Interviewer: The target is an Apple domain-containing protein from Friedmanniomyces endolithicus: MSPATATTTGGLLLNYTAAVPTSVSTVALDCPDQDQKIYTTGHNQTFVLSCYRGLQGGDFATIVAYSYADCIEACSSYNSWTGNKTGCSGIQFTNTMGATYKDYQGNCWMKNLGYSGKHGEEGGIAATLGLNSMV

The starting binder is a nanobody, numbered sequentially along its chain: QVQLVESGGGLVQAGGSLRLSCAASGFTSDIGSYWWYRQAPGKEREWVAAIGVRDGDTWYADSVKGRFTISRDNAKNTVYLQMNSLKPEDTAVYYCNVLRVLSSDRAKYYWGQGTQVTVSA

Here is the predicted structure of the unmutated complex.
Amino acid sequence: MSPATATTTGGLLLNYTAAVPTSVSTVALDCPDQDQKIYTTGHNQTFVLSCYRGLQGGDFATIVAYSYADCIEACSSYNSWTGNKTGCSGIQFTNTMGATYKDYQGNCWMKNLGYSGKHGEEGGIAATLGLNSMV
Amino acid sequence: QVQLVESGGGLVQAGGSLRLSCAASGFTSDIGSYWWYRQAPGKEREWVAAIGVRDGDTWYADSVKGRFTISRDNAKNTVYLQMNSLKPEDTAVYYCNVLRVLSSDRAKYYWGQGTQVTVSA
């Protein structure tokens, strides 16, 4: 099922109404196979994936993402846009979109370095910035 | 078999200093970064400092900037946390955390068992 269609004018989306995630029941988590995998973003930042985990605290933004990769790319894009390489240092993503959106306005939490740790999250995946010293 | 062992904790008066060490045995030249976390009784674990092995870059939580210094000795696979101007609110169990690069596309965090730091008024 696709997101709601938007009207465009000159390349800009006008009167855009995003689909409420309740119509998208599941998205791929690719766990446990993604556990411990290094994800390299389009901005050449590396994140370490942790299956069935969330990150406690450190929230500065919540968005809707239809994949954990898009959640991580949003975090990395924030860093590129702001010029702060560690401004977004982690994400928590859940694949339970409809219920999560109702409560939190998104299923992708972007975290600064103030996140305090990881917790169990059955439908979740966390990604944490590996810092500049990874391969 | 890999192992992380923290040491250097203890009881110190406010304003004093301690130096924590974390020895990473069984690792080869595959450590990417060292991290320090702490957990006070009844609170969530919080990040304190980090250092990247390749570039030597350091990062600190706002609550410890200017007071704590993270450093490493790559020959010994050991990370240090020099803690100066200690305050009672620094009282916690301090944990070493190591990011190990397992291959070109895999990495894993390893945790130590912790060392107690107690700062008396």
């Amino acid at each position: 099922m696709s997101p709601a269609t938007a009207t465009t004018t000159g390349g800009l989306l006008l009167n855009y109404t995003a689909a409420v995630p309740t119509s998208v029941s599941t998205v791929a988590l690719d766990c446990p196979d993604q556990d411990q995998k290094i994800y390299t973003t389009g901005h050449n930042q590396t994140f370490v994936l942790s299956c069935y985990r969330g990150l406690q605290g450190g929230d500065f933004a919540t968005i809707v993402a239809y994949s954990y990769a898009d959640c991580i790319e949003a975090c990395s894009s924030y860093n590129s846009w702001t010029g702060n390489k560690t401004g977004c240092s982690g994400i928590q993503f859940t694949n339970t979109m409809g219920a999560t959106y109702k409560d939190y306005q998104g299923n992708c939490w972007m975290k600064n370095l103030g996140y305090s740790g990881k917790h169990g999250e059955e439908g979740g995946i966390a990604a944490t910035l590996g810092l500049n010293s990874m391969v | 078999q890999v192992q992380l062992v923290e040491s250097g904790g203890g009881l110190v008066q406010a304003g004093g200093s301690l130096r924590l060490s974390c020895a990473a045995s069984g690792f080869t030249s595959d450590i990417g970064s060292y991290w320090w976390y702490r957990q006070a009784p009844g609170k969530e674990r919080e990040w304190v400092a980090a250092i990247g092995v390749r570039d030597g870059d350091t990062w600190y939580a706002d609550s410890v900037k200017g007071r704590f210094t993270i450093s490493r000795d790559n020959a010994k696979n050991t990370v240090y946390l020099q803690m100066n101007s200690l305050k009672p609110e620094d009282t916690a169990v301090y944990y070493c955390n190591v990011l190990r690069v397992l291959s070109s596309d895999r990495a894993k965090y390893y945790w130590g068992q912790g060392t107690q730091v107690t700062v008396s008024a």

Where do they meet?

Designer: The nanobody's CDR3 pairs backbones with the target's Gln36 and Ile38 and covers Val48, while CDR1 and CDR2 reach the loop around the target's Leu131. These structures, like every change in binding, come from computation, not measurement.

Interviewer: Does D57E/A107K strengthen predicted binding?

Designer: No, it gets far weaker, and the mutant cannot be placed reliably. Asp57 in CDR2 starts out hydrogen-bonded to the target's Asn132, and Ala107 in CDR3 sits against its Ile38 and Val48. A long, charged lysine probably suits that greasy spot poorly, though either swap could be responsible.

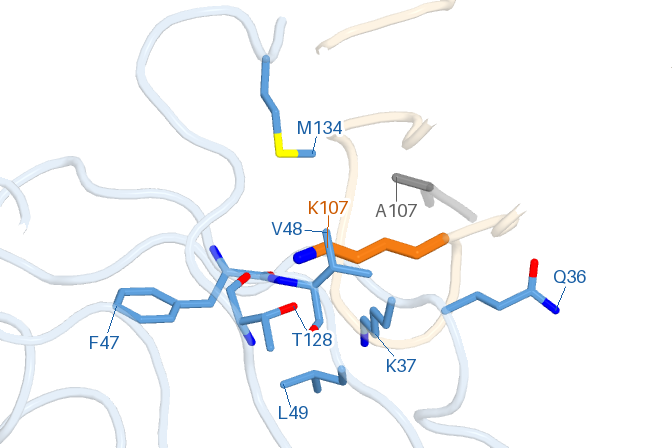
A107K overlaid on the earlier pose near the target's Gln36 and Val48, with the old side chain gray, the new one orange and target residues blue. Each close-up shows one of several predicted models, with close polar atoms joined by dashes; some don't hold up in repeat predictions, and the text doesn't count them.

Interviewer: Up, down or flat for G32W/I51L/D55H?

Designer: Sharply up in the prediction, making this the incumbent. In CDR1, Gly32 only grazes the target's Ser133, whereas tryptophan spreads over Ile38, Thr46 and Asn132. In CDR2, His55 settles against the target's Ser133, which aspartate only brushes, and neither residue at 51 makes lasting contact. Added burial plausibly helps, but the swaps come together.

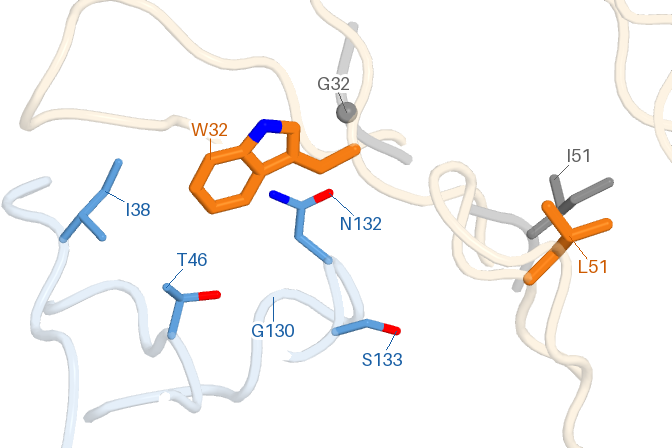
G32W and I51L, with the target's Ile38, Thr46 and Asn132.

Interviewer: How does V101R/L102I alter the interaction?

Designer: It is predicted to be enhanced, and both CDR3 swaps carry forward. Val101 has no steady partner in the incumbent, while arginine reaches the target's Ile38, perhaps with its hydrocarbon stem. Position 102 skims the target's Gln36 either way. Neither swap is tested alone.

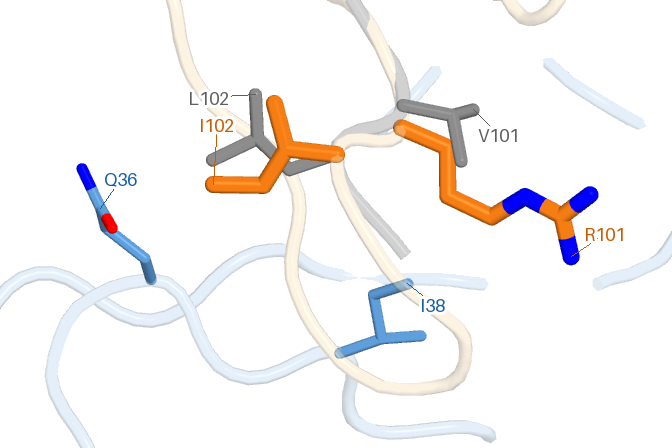
L102I and V101R beside the target's Gln36 and Ile38.

Interviewer: Does R54K strengthen binding?

Designer: No, predicted binding stays about the same, so Arg54 remains. Lysine lies against the target's Asn132 and Ser133, where this CDR2 arginine only grazes Ser133. Both are flexible and positive, and the extra contact brings no evident benefit.

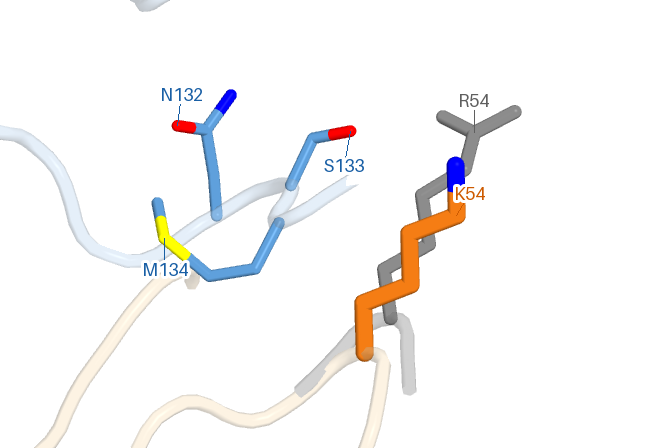
R54K near the target's Asn132 and Ser133.

Interviewer: Which way does Y109N move binding?

Designer: Down, in the model. Tyr109 in CDR3 rests on the target's Val48 and hydrogen-bonds to Thr128. Asparagine loses both and merely brushes Lys118, apparently too short to replace the ring and its hydroxyl.

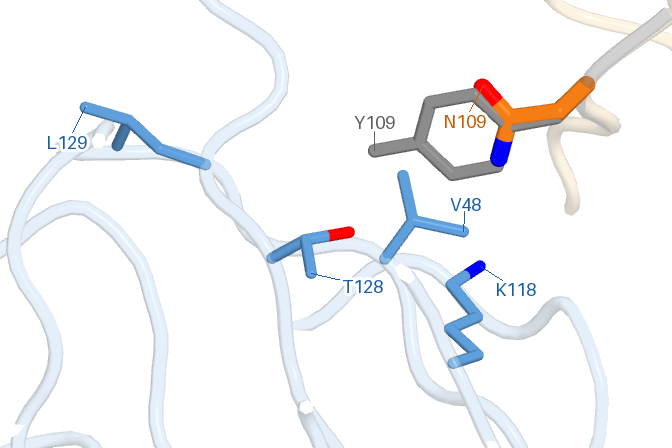
Y109N with the target's Val48, Lys118 and Thr128.

Interviewer: What does D57Y do to the interaction?

Designer: It enhances the computed interaction and joins the incumbent. By now Asp57 has no lasting contact, while tyrosine leans on the target's Met134, and aromatic rings generally pair well with methionine. The binder's His55 also gains a hydrogen bond to the target's Leu131 backbone.

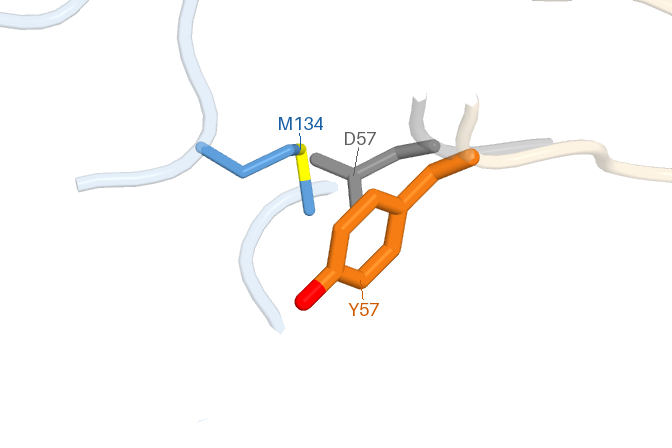
D57Y beside the target's Met134.

Interviewer: Does G52K tighten binding?

Designer: No, it is predicted to get much weaker. Gly52 in CDR2 hardly meets the target's Leu131. Lysine contacts Leu131 through Ser133 and makes several hydrogen bonds to that loop's backbone, but the binder's His55 loses its hold there. The newcomer seems to displace a better arrangement.

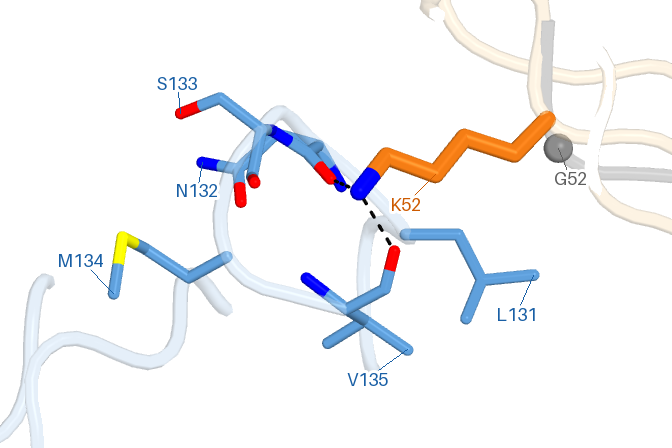
G52K along the target's loop from Leu131 to Val135.

Interviewer: Up, down or flat for W32P?

Designer: Far down in the prediction, with no trustworthy placement. Proline cannot span the target's Ile38, Thr46 and Asn132 as tryptophan does, and it may also distort CDR1.

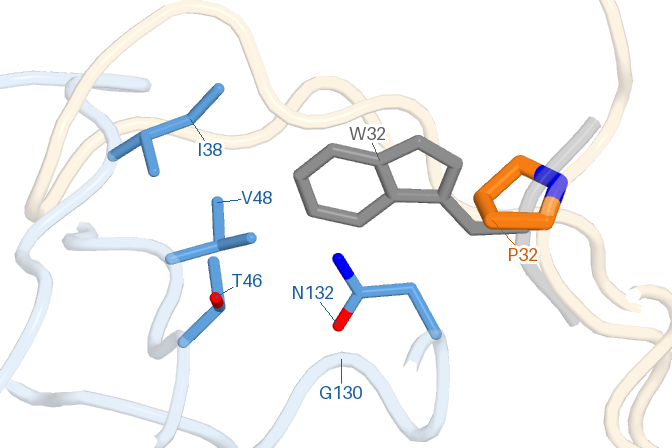
W32P overlaid on the earlier pose, with the target's Ile38, Thr46 and Asn132.

Interviewer: How does W59Y affect the interaction?

Designer: It leaves the modelled interaction essentially unaltered, and Trp59 stays. Tyrosine in this CDR2 position still covers the target's Thr86, Leu113 and Leu131, though it gives up the hydrogen bond to Thr86 and the contact with Met134. Either ring seems sufficient.

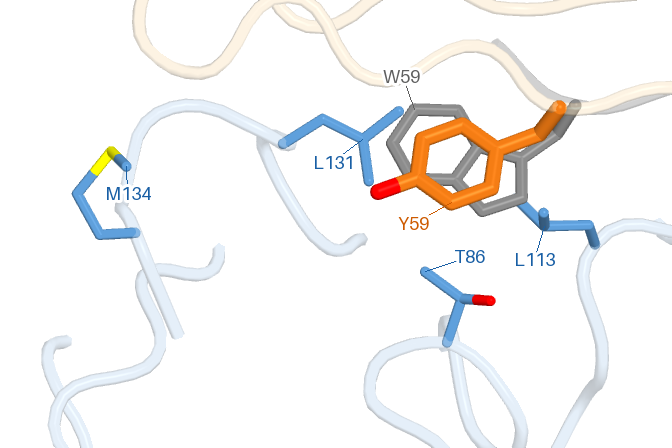
W59Y with the target's Thr86, Leu113, Leu131 and Met134.

Interviewer: Does Y57W strengthen binding?

Designer: No, it is expected to stay about level, so Tyr57 remains. Tryptophan keeps the target's Met134 and adds Lys85, but the binder's Trp59 loses Met134 and its His55 loses the target's Ser133. Gains and losses may cancel.

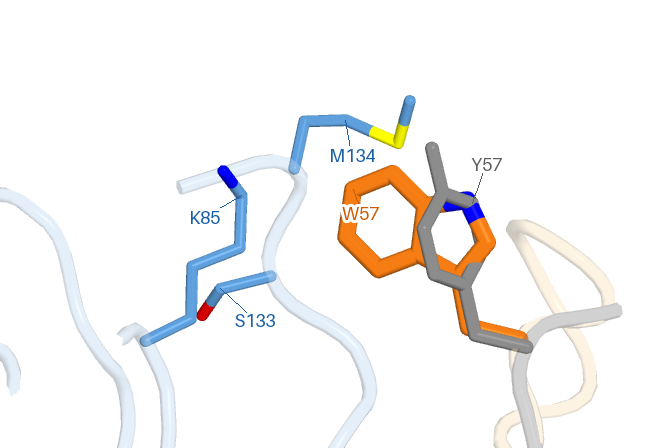
Y57W near the target's Lys85 and Met134.

Interviewer: Which direction for W32G/I102L/D105T?

Designer: Steeply down, as computed, and the binding position becomes uncertain. Glycine removes Trp32's broad contact, my main suspect. However, Asp105 in CDR3 pairs backbones with the target's Ile38, which threonine might disturb, and the peripheral residue 102 changes too.

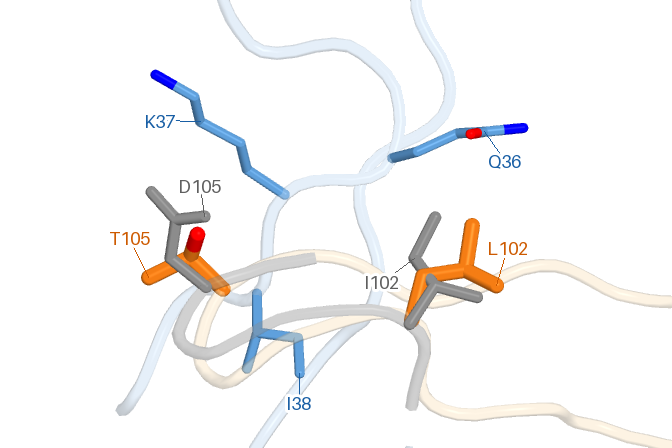
D105T and I102L beside the target's Gln36, Lys37 and Ile38.

Interviewer: How does H55I/L99W change the interaction?

Designer: The predicted interaction is greatly diminished, with no dependable pose. Isoleucine cannot make a side-chain hydrogen bond to the target's Leu131 backbone as histidine can. Leu99 in CDR3 fits against the target's Val48 and Gly130, where tryptophan may be too bulky. Either could explain it.

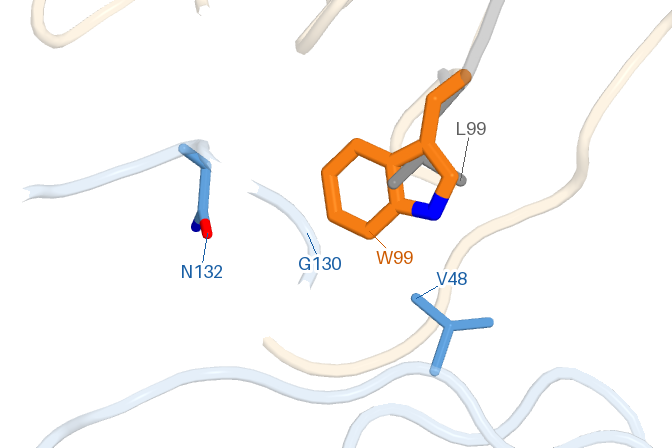
L99W overlaid on the earlier pose, with the target's Val48, Gly130 and Asn132.

Interviewer: Does H55D improve binding?

Designer: No, predicted binding gets weaker. Aspartate hydrogen-bonds to the target's Ser133 and the Met134 backbone, but forfeits histidine's bond to Leu131 and its packing against Met134. This lone reversal suggests that His55 contributes to the earlier triple mutant's gain.

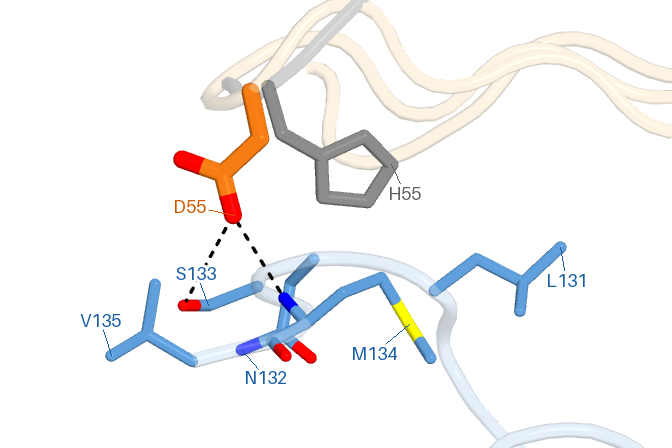
H55D with the target's Leu131, Ser133 and Met134.

Interviewer: Up, down or flat for L99Y/Y109H?

Designer: Far down in the model, which finds no convincing placement. Both original residues cover the target's Val48. Tyrosine may crowd position 99, while histidine at 109 may fall short of the target's Thr128. Their effects cannot be separated.

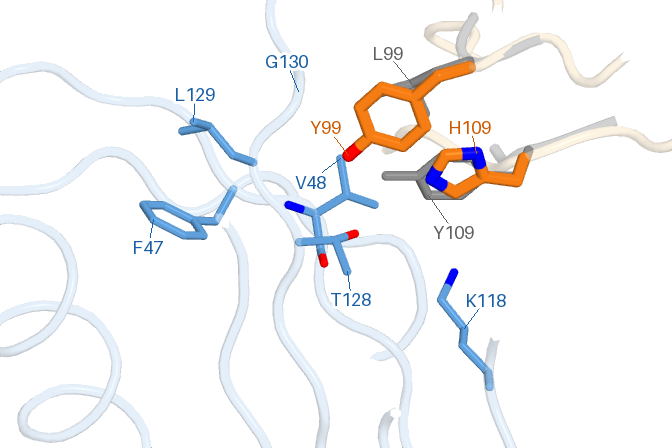
L99Y and Y109H overlaid on the earlier pose near the target's Val48, Thr128 and Gly130.

Interviewer: What happens to the interaction with Y57Q/A107V?

Designer: It is predicted to be much diminished. Glutamine loses Tyr57's contact with the target's Met134. Valine keeps Ala107's contacts and also presses on the target's Gln36, yet the framework's Tyr37 and Arg45 let go of the target's Ser116. The extra bulk might shift the binder, though the lost ring could matter too.

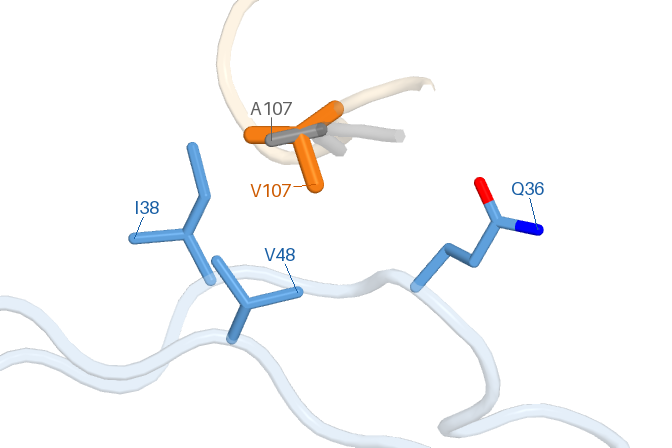
A107V against the target's Gln36, Ile38 and Val48.

Interviewer: Does S103N/A107V strengthen binding?

Designer: No, computed binding gets far weaker. Position 103 in CDR3 only skims the target's Ile38 with either residue, and Val107 again keeps its backbone pairing and adds packing on Gln36. The contacts don't explain the drop. Every mutant enlarging Ala107 fares badly, which suggests tight space, but none isolates that swap.

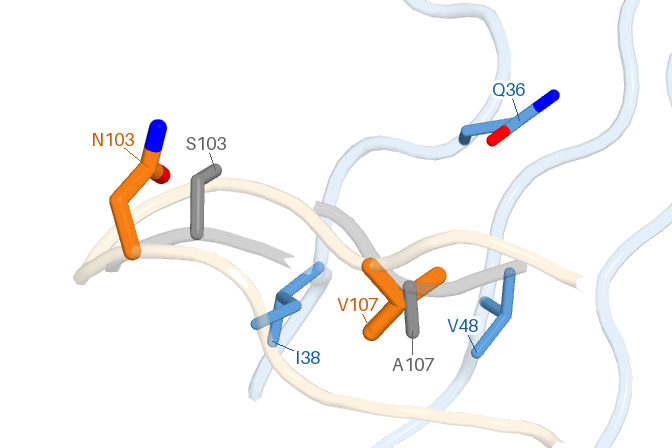
A107V and S103N with the target's Gln36, Ile38 and Val48.

Interviewer: Which design comes out best overall?

Designer: The one carrying G32W/I51L/D55H/D57Y/V101R/L102I, predicted to bind far better than the start, with a confidently modelled interface: QVQLVESGGGLVQAGGSLRLSCAASGFTSDIWSYWWYRQAPGKEREWVAALGVRHGYTWYADSVKGRFTISRDNAKNTVYLQMNSLKPEDTAVYYCNVLRRISSDRAKYYWGQGTQVTVSA

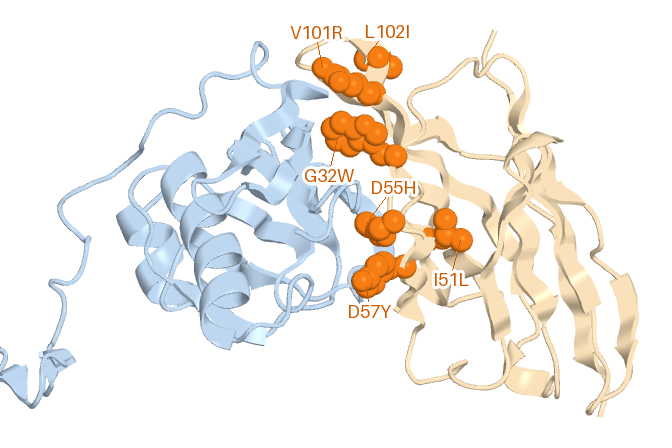
The final complex, with the target pale blue, the binder pale orange and side chains that differ from the start as orange spheres.

Interviewer: What does this target want from a binder?

Designer: The predictions favor tryptophan at binder position 32, across the target's Ile38 and Thr46, and histidine at 55, bonded to its Leu131 backbone. They favor aromatic rings at 57, on the target's Met134, and at 59, on its Leu113 and Leu131, with tyrosine and tryptophan about equal at both. In CDR3, they favor keeping the backbone pairing at 105 and 107, with Leu99, Ala107 and Tyr109 around the target's Val48.

They disfavor lysine at 52, proline at 32, aspartate at 55 and asparagine at 109. Extra bulk at 99 or 107 also looks risky, though that evidence comes only from combined swaps.